# Side-chain swaps in a minibinder against an Acidobacteriota ACT domain-containing protein

The target was an ACT domain-containing protein from unclassified Acidobacteriota.

Target sequence: MTTIASTTGLIVEYHNIPGALMRVLNCFTRRGLVIDAVQCGPAGQRHRARVVVEAQPITIEQTVRELESTVGVDSVSPMGPAEAAQLVRNVLP

Starting binder: MKKIKYMSVTINIKDLETGKRTTIKRKFKPDVSRDEIYQLVFKFLEKLEKNKEFSVRITLEEEELLN

Folding the sequences together gives this model.
């Protein structure tokens, strides 16, 4: 395999209910994905998590389907590559 | 001198309102799984997100400690 896993960002909007963030993040870690960065908190009437991971496209597709069926999650959408890179850069020590 | 293996988690947090950076390290016995460690970290993040927007990086490493 010569393919380098791509940095992929996802934007997950979810309701502020107990366990929602944990369930969202578990969708990634359950598959063994390393979370490069998370930006999360209130976003209007809902909460939003911007999650950046490194994964193959098929794994991202599977993760999105799982997220979309997760209790409390309203939507999952892609993050632009520049936004994903900026998010990772912002949390570097 | 005795070497003890353990899992270490490092949490780098940036408060997006103030720009303040915080680093938290915690050590776990080797019999604590990565999944258990993630659950504890995520529970902490849930408490943190109630009142603020933040960015975080989580790093898990196996380390040795001289005792």
């Amino acid at each position: 395999m010569t393919t380098i896993a791509s940095t992929t960002g996802l934007i997950v909007e979810y309701h502020n209910i107990p366990g929602a963030l944990m369930r969202v993040l578990n969708c990634f870690t359950r598959r063994g994905l390393v979370i490069d960065a998370v930006q999360c908190g209130p976003a209007g009437q809902r909460h939003r998590a911007r999650v950046v991971v490194e994964a193959q496209p098929i794994t991202i597709e599977q993760t999105v389907r799982e997220l979309e069926s997760t209790v409390g999650v309203d939507s999952v959408s892609p993050m632009g590559p520049a936004e994903a890179a900026q998010l990772v850069r912002n949390v570097l020590p | 001198m005795k070497k003890i293996k353990y899992m270490s988690v490092t949490i780098n947090i940036k408060d997006l309102e103030t720009g303040k950076r915080t680093t938290i390290k915690r050590k776990f016995k080797p019999d604590v799984s990565r999944d258990e460690i993630y659950q504890l970290v995520f529970k902490f993040l849930e408490k943190l997100e109630k009142n603020k927007e933040f960015s975080v990086r989580i790093t898990l490493e196996e380390e040795e400690l001289l005792n």

All structures and binding outcomes described here were predicted by computation, and none was measured experimentally.

## The third strand and the loop at position 16

The R57Y variant showed essentially unchanged predicted binding relative to the starting binder, which remained the template, the design on which further swaps were made. In the binder's third strand, Arg57 had rested against target Val91 and Leu92. Tyrosine kept only the Val91 contact, while binder Asn12 gained one with target Pro93, suggesting that the positive charge was dispensable.

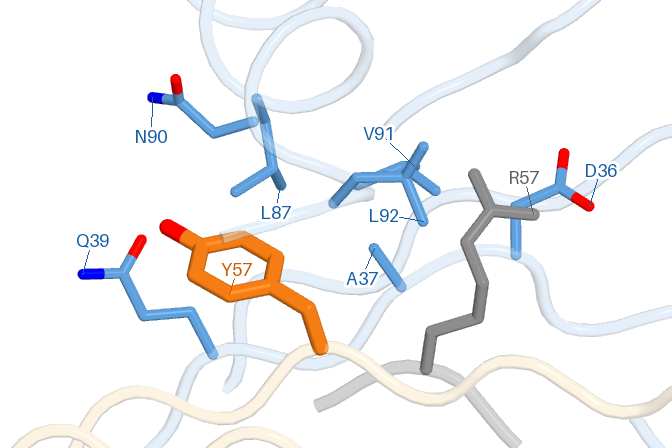
R57Y, with the old side chain in gray, the new one in orange and target residues, including Val91 and Leu92, in blue. Throughout, dashed lines are the polar contacts of just the one model drawn; only those that persist from model to model count as bonds in the text.

With L16R, modelled binding came out about equal to that of the template. Binder Leu16, in a loop, had lain against target Gln39, whereas arginine found no lasting partner. That contact therefore seemed to contribute little.

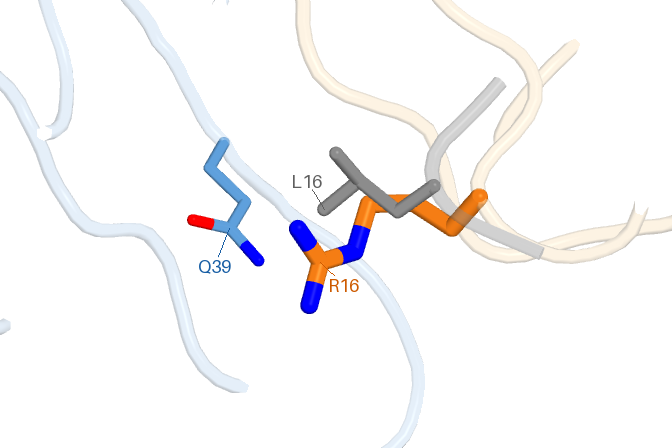
L16R beside target Gln39.

## The first helix and the loops

Swapping in F42R gave a binder predicted to be weaker. Phe42, in the binder's first helix, had nestled among target Met22, Leu25, Asn26, Thr29 and Ile35, and the variant could not be placed reliably on the target. A flexible, charged side chain was probably a poor substitute for an aromatic ring on this largely nonpolar patch.

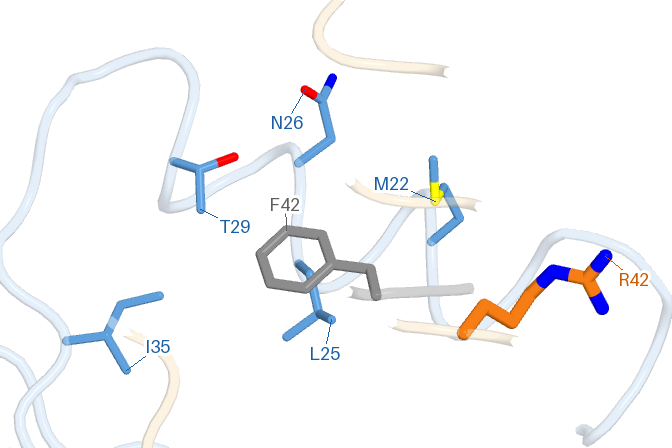
F42R with target Met22, Leu25, Asn26, Thr29 and Ile35.

Under K14T+Y38S, the computed interface became weaker. In the binder, first-strand Lys14 had grazed target Asn90 and helical Tyr38 had leaned on target Thr29. No dependable binding arrangement emerged for the variant. Loss of the aromatic ring was a plausible cause, but neither swap was examined alone.

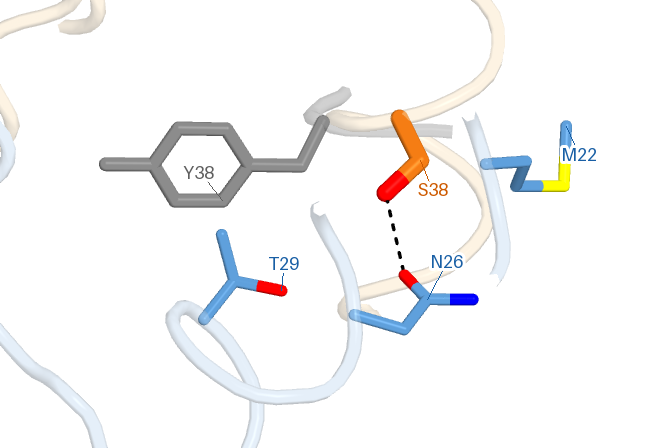
Y38S with target Met22, Asn26 and Thr29.

In this binder, L16Y did not appreciably alter predicted binding. Like arginine, tyrosine gave up the contact with target Gln39 and formed no stable replacement. The starting binder remained the template.

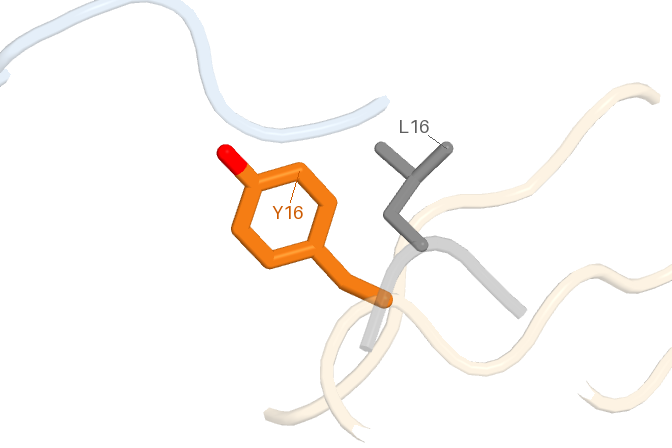
L16Y, with the earlier binder superimposed on the variant and no target residue near enough to show.

For binding to the target, N51Q was predicted to be beneficial, and this design became the template. Glutamine lengthened a side chain in a binder loop while keeping its amide. Neither residue consistently touched the target, so the contacts did not explain the gain.

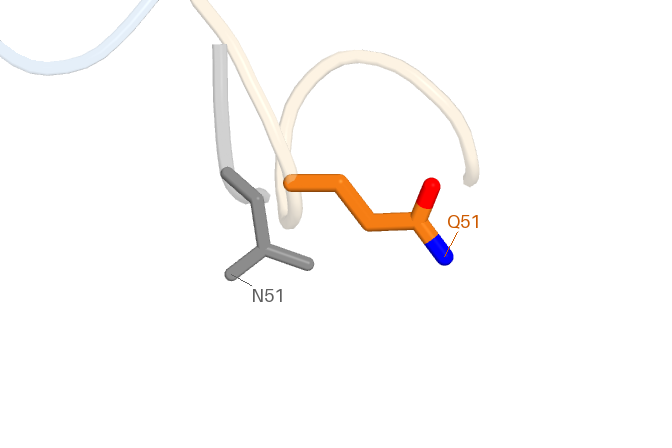
N51Q, with no target residue near enough to show.

## The strands and their surroundings

The L45E+R57D variant showed greatly reduced predicted binding. Binder Leu45, in the helix, had brushed target Leu21 and Leu25, and binder Arg57 had lain against target Val91 and Leu92. The variant had no reliable placement. Both swaps put carboxylates near nonpolar groups, where shedding water is costly, and Asp57 may also have been repelled by target Asp36. Their effects could not be separated.

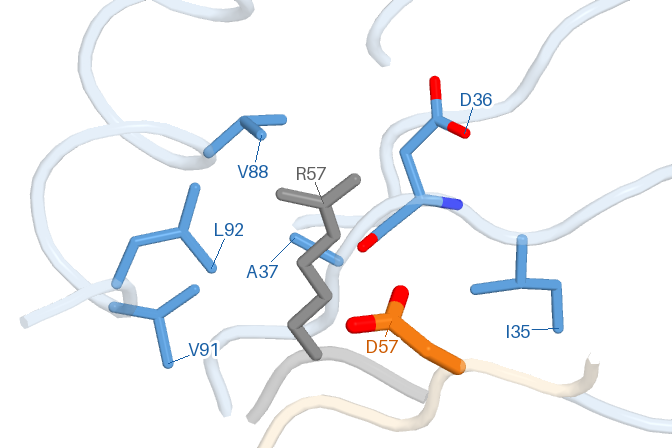
R57D, superimposed on the template's placement, with target Asp36, Val88, Val91 and Leu92.

With N12D, modelled binding came out weaker than for the template. Asn12, in the binder's first strand, had made marginal contact with target Val91, and aspartate made none that persisted. So small a contact explained little, although a new charge near target Val91 and Leu92 may have been unfavorable.

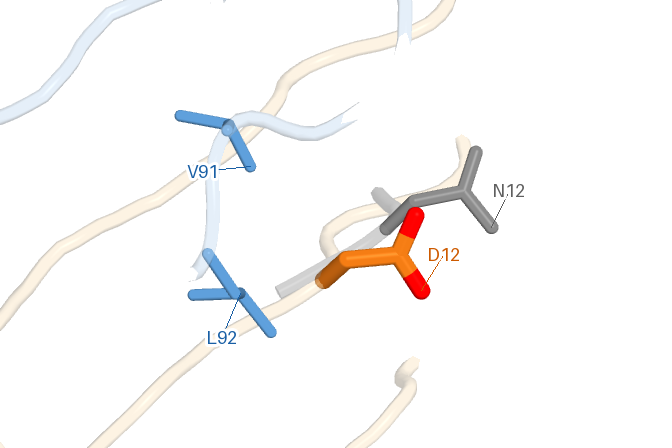
N12D with target Val91 and Leu92.

Swapping in I58F gave a binder predicted to be much stronger, and the swap joined N51Q in the template. Ile58, in the binder's third strand, had only skimmed target Ile35 and Asp36, whereas phenylalanine settled against Ile35. The larger ring probably reached nonpolar surface that isoleucine had left uncovered, supporting the pairing of binder and target strands.

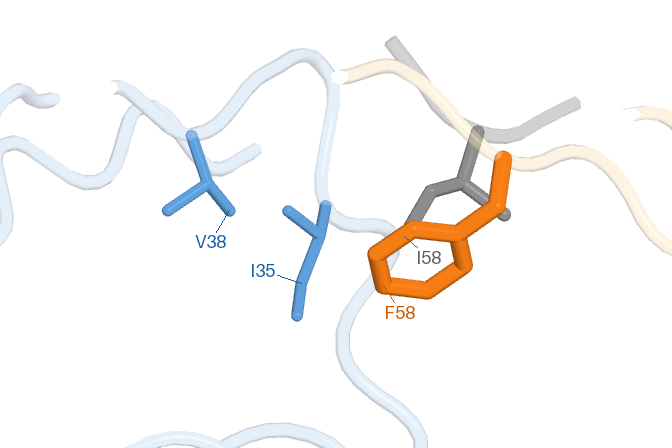
I58F with target Ile35 and Val38.

Under S55D, the computed interface became much weaker. Binder Ser55, in the same strand, had hydrogen-bonded to target Gln39 and touched target Val91, and aspartate kept only the bond. The binder shifted, and its Arg21 lost hydrogen bonds to the backbone of target Asn90 and Leu92. Binder Leu16 moved from target Gln39 to Pro42, while binder Tyr38 came against target Ile35 and bonded to its backbone. A charge may have been poorly tolerated where a small, neutral hydroxyl had fitted.

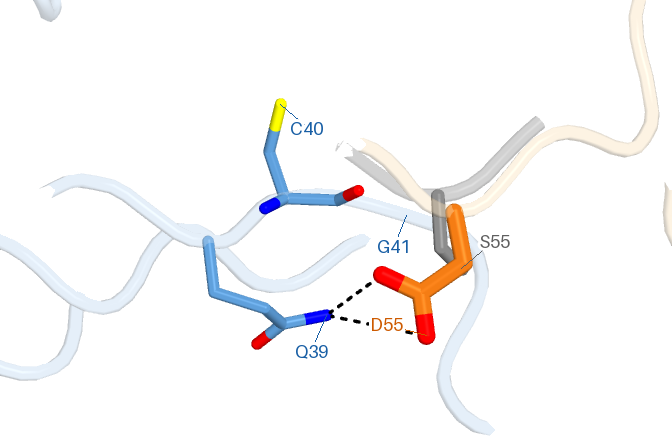
S55D, with the earlier binder superimposed on the variant, beside target Gln39, Cys40 and Gly41.

In this binder, E53Q reduced predicted binding. Glu53, in the binder's third strand, had rested on target Gly41. Glutamine kept that contact and added a hydrogen bond to the backbone of target Pro42, so the contacts did not account for the decline.

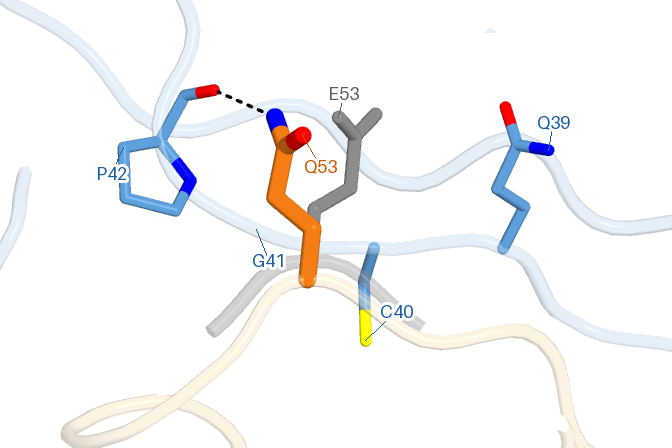
E53Q with target Gln39, Cys40, Gly41 and Pro42.

For binding to the target, K50P+F54A was predicted to be beneficial, and both swaps entered the template. Binder Lys50, in a loop, had lacked a steady partner, whereas the backbone of Pro50 hydrogen-bonded to target His47. In the third strand, Ala54 lost the ring's packing against target Cys40 but kept the main-chain hydrogen bond with it.

The binder also shifted, so that its Arg34 and Tyr38 bonded to the backbone of target Gly32 and Ile35, respectively. Binder Leu16 moved from target Gln39 to Pro42, and binder Arg21 released target Asn90 and Leu92. A stiffer loop and a smaller strand residue may have eased this seating, but neither swap could be credited alone. Several of the same changes had accompanied S55D, so they were unlikely to be the whole explanation.

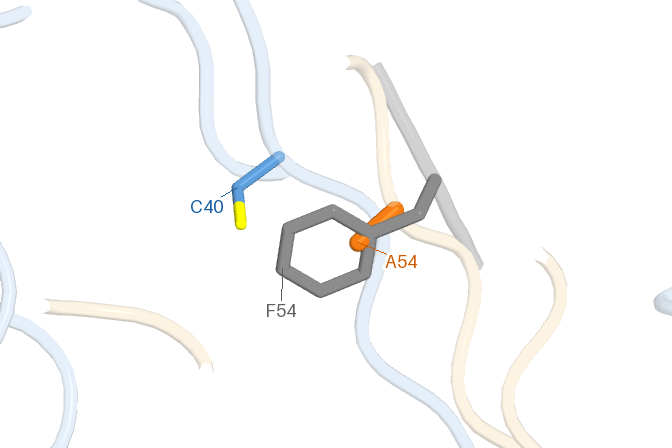
F54A beside target Cys40.

## The helix face and strand position 53

The E46D+E53Q variant showed essentially unchanged predicted binding and was not retained. The shorter acid at binder helix position 46 still touched target Met22, and binder position 53 stayed against target Gln39. The bond from binder Arg34 to target Gly32 disappeared without evident net cost.

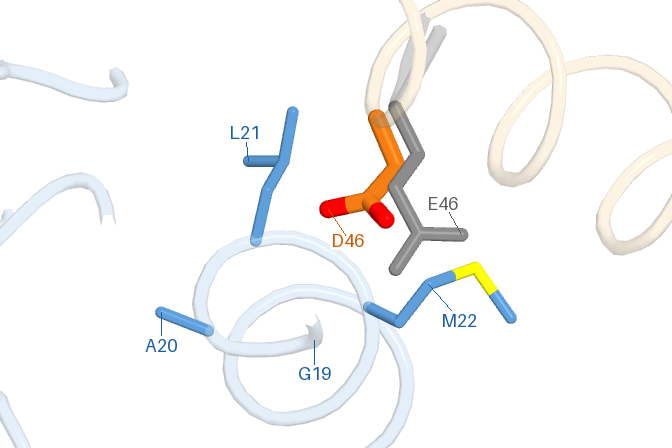
E46D with target Gly19, Ala20, Leu21 and Met22.

With Y38L+Q39N, modelled binding came out far weaker than for the template. Leucine at binder position 38 still packed against target Thr29 and Ile35 but had no hydroxyl to bond to the Ile35 backbone. Shortening binder Gln39 removed its hydrogen bond to target Asn26. Binder Arg34 also lost target Gly32, and binder Lys43 and Glu46 both lost target Met22. The paired swaps thus appeared to loosen the helix along its length.

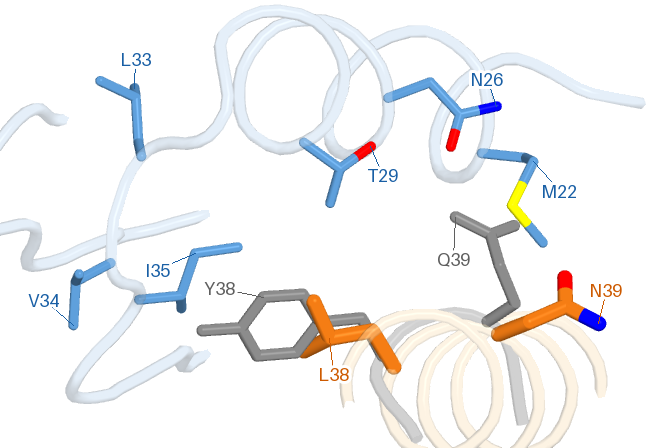
Y38L+Q39N with target Met22, Asn26, Thr29 and Ile35.

Swapping in E53Q alone gave a design predicted to bind much like the template, which was kept. Either side chain lay against target Gln39, and binder Arg57 gained a contact with target Val88. The same swap had been unfavorable before K50P+F54A, so its effect may have depended on how the binder was seated.

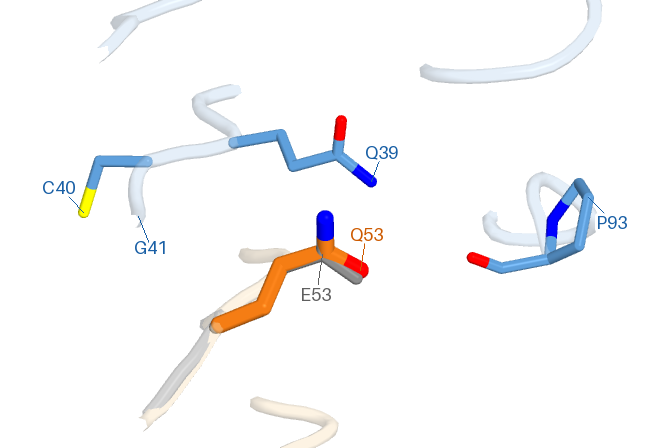
E53Q with target Gln39, Cys40, Gly41 and Pro93.

## The rim and the strand pairing

Under K25R, the computed interface became neither clearly stronger nor weaker. This swap in the binder's second strand conserved the positive charge, and neither side chain engaged the target steadily.

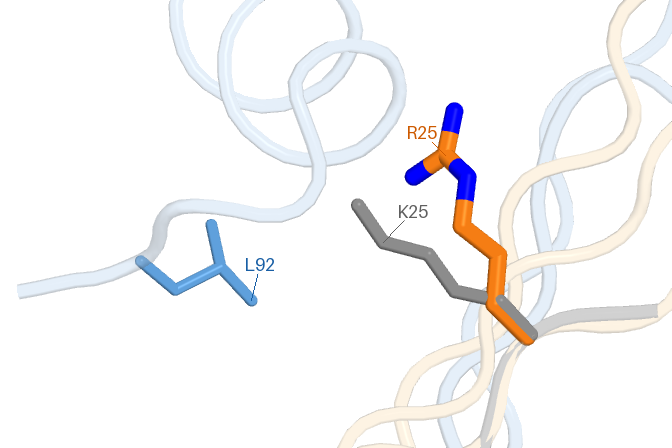
K25R with target Leu92.

In this binder, L16F left predicted binding about the same. Phenylalanine met target Pro42 as leucine had, while binder Glu53 gained a contact with target Gly41 and binder Lys43 lost one with target Met22. This loop position again seemed indifferent to side-chain chemistry.

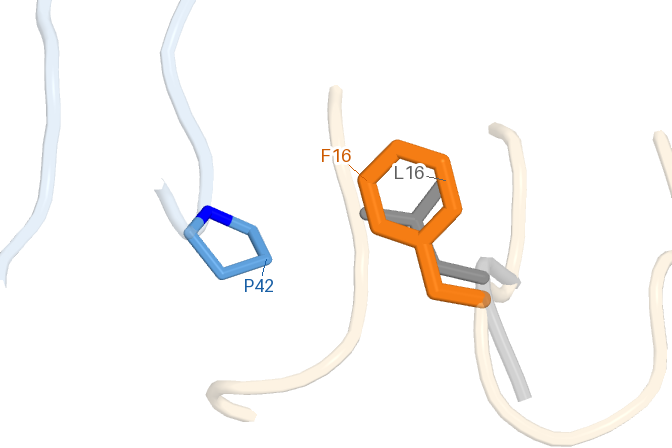
L16F beside target Pro42.

For binding to the target, R34F+A54N was predicted to be strongly detrimental. Binder helix position 34 traded its hydrogen bond to target Gly32 for packing against target Val34. Binder Asn54 lost the main-chain bond with target Cys40 and only grazed Cys40, Gly41 and Pro42, while binder Arg57 lost a bond to the backbone of target Arg89. Because the Gly32 bond had been lost before without net penalty, frayed strand pairing was a plausible cause, though neither swap was isolated.

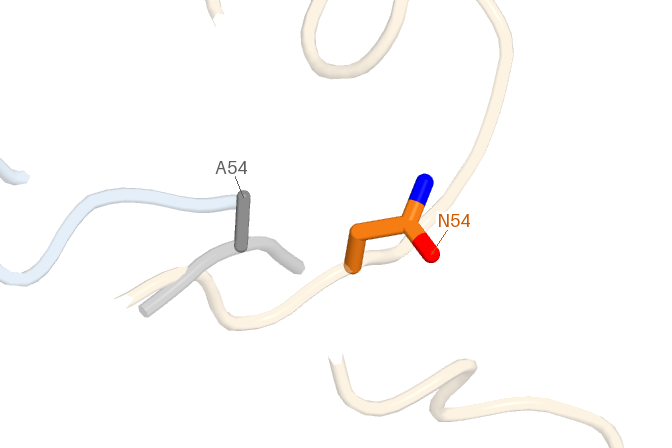
A54N, with the earlier binder superimposed on the variant and no target residue near enough to show.

The K52V variant showed essentially unchanged predicted binding, and the template stood. At this position in the binder's third strand, lysine and valine alike made only glancing contact with target Cys40, Gly41 and Pro42, which probably left the side chain little influence.

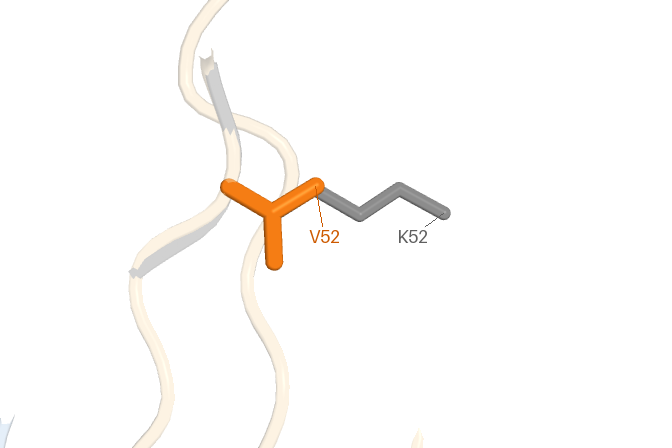
K52V, with no target residue near enough to show.

## The interface as a whole

The best design carried K50P+N51Q+F54A+I58F. It was predicted to bind far better than the starting binder, and its interface was modelled with confidence.

Final binder: MKKIKYMSVTINIKDLETGKRTTIKRKFKPDVSRDEIYQLVFKFLEKLEPQKEASVRFTLEEEELLN

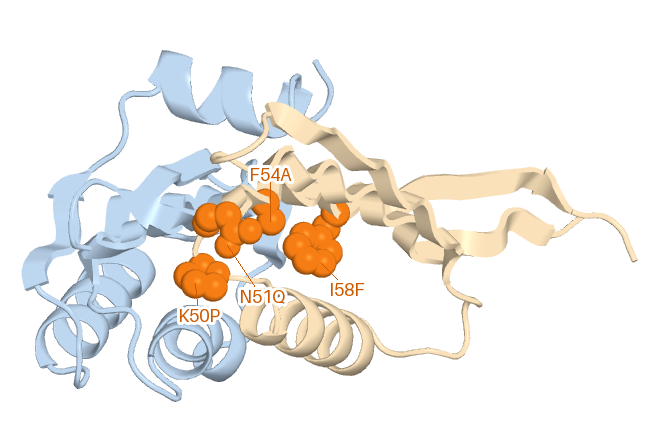
The final complex, with the target in pale blue, the binder in pale orange and side chains that differ from the start as orange spheres.

The predictions favored a binder strand paired along the target's strand, with main-chain hydrogen bonds from binder Ala54, Val56 and Phe58 to target Cys40, Val38 and Asp36, respectively. An aromatic ring at binder position 58, against target Ile35, gave the clearest gain from a single swap. Small, neutral serine suited position 55, opposite target Gln39. Alanine sufficed at 54 when accompanied by proline at 50, and glutamine was preferred at 51 for reasons the contacts did not reveal.

On the binder's helix, the predictions favored Phe42 against target Met22, Leu25 and Thr29, together with Tyr38 and Gln39, whose polar tips reached the backbone of target Ile35 and the side chain of target Asn26. Binder positions 16, 25 and 52 tolerated the swaps tried but offered no gain. The predictions argued against arginine at binder position 42, aspartate at 12 or 55, and acids at 45 and 57 together. They also disfavored the paired swaps that removed binder Tyr38 or broke the main-chain pairing with target Cys40.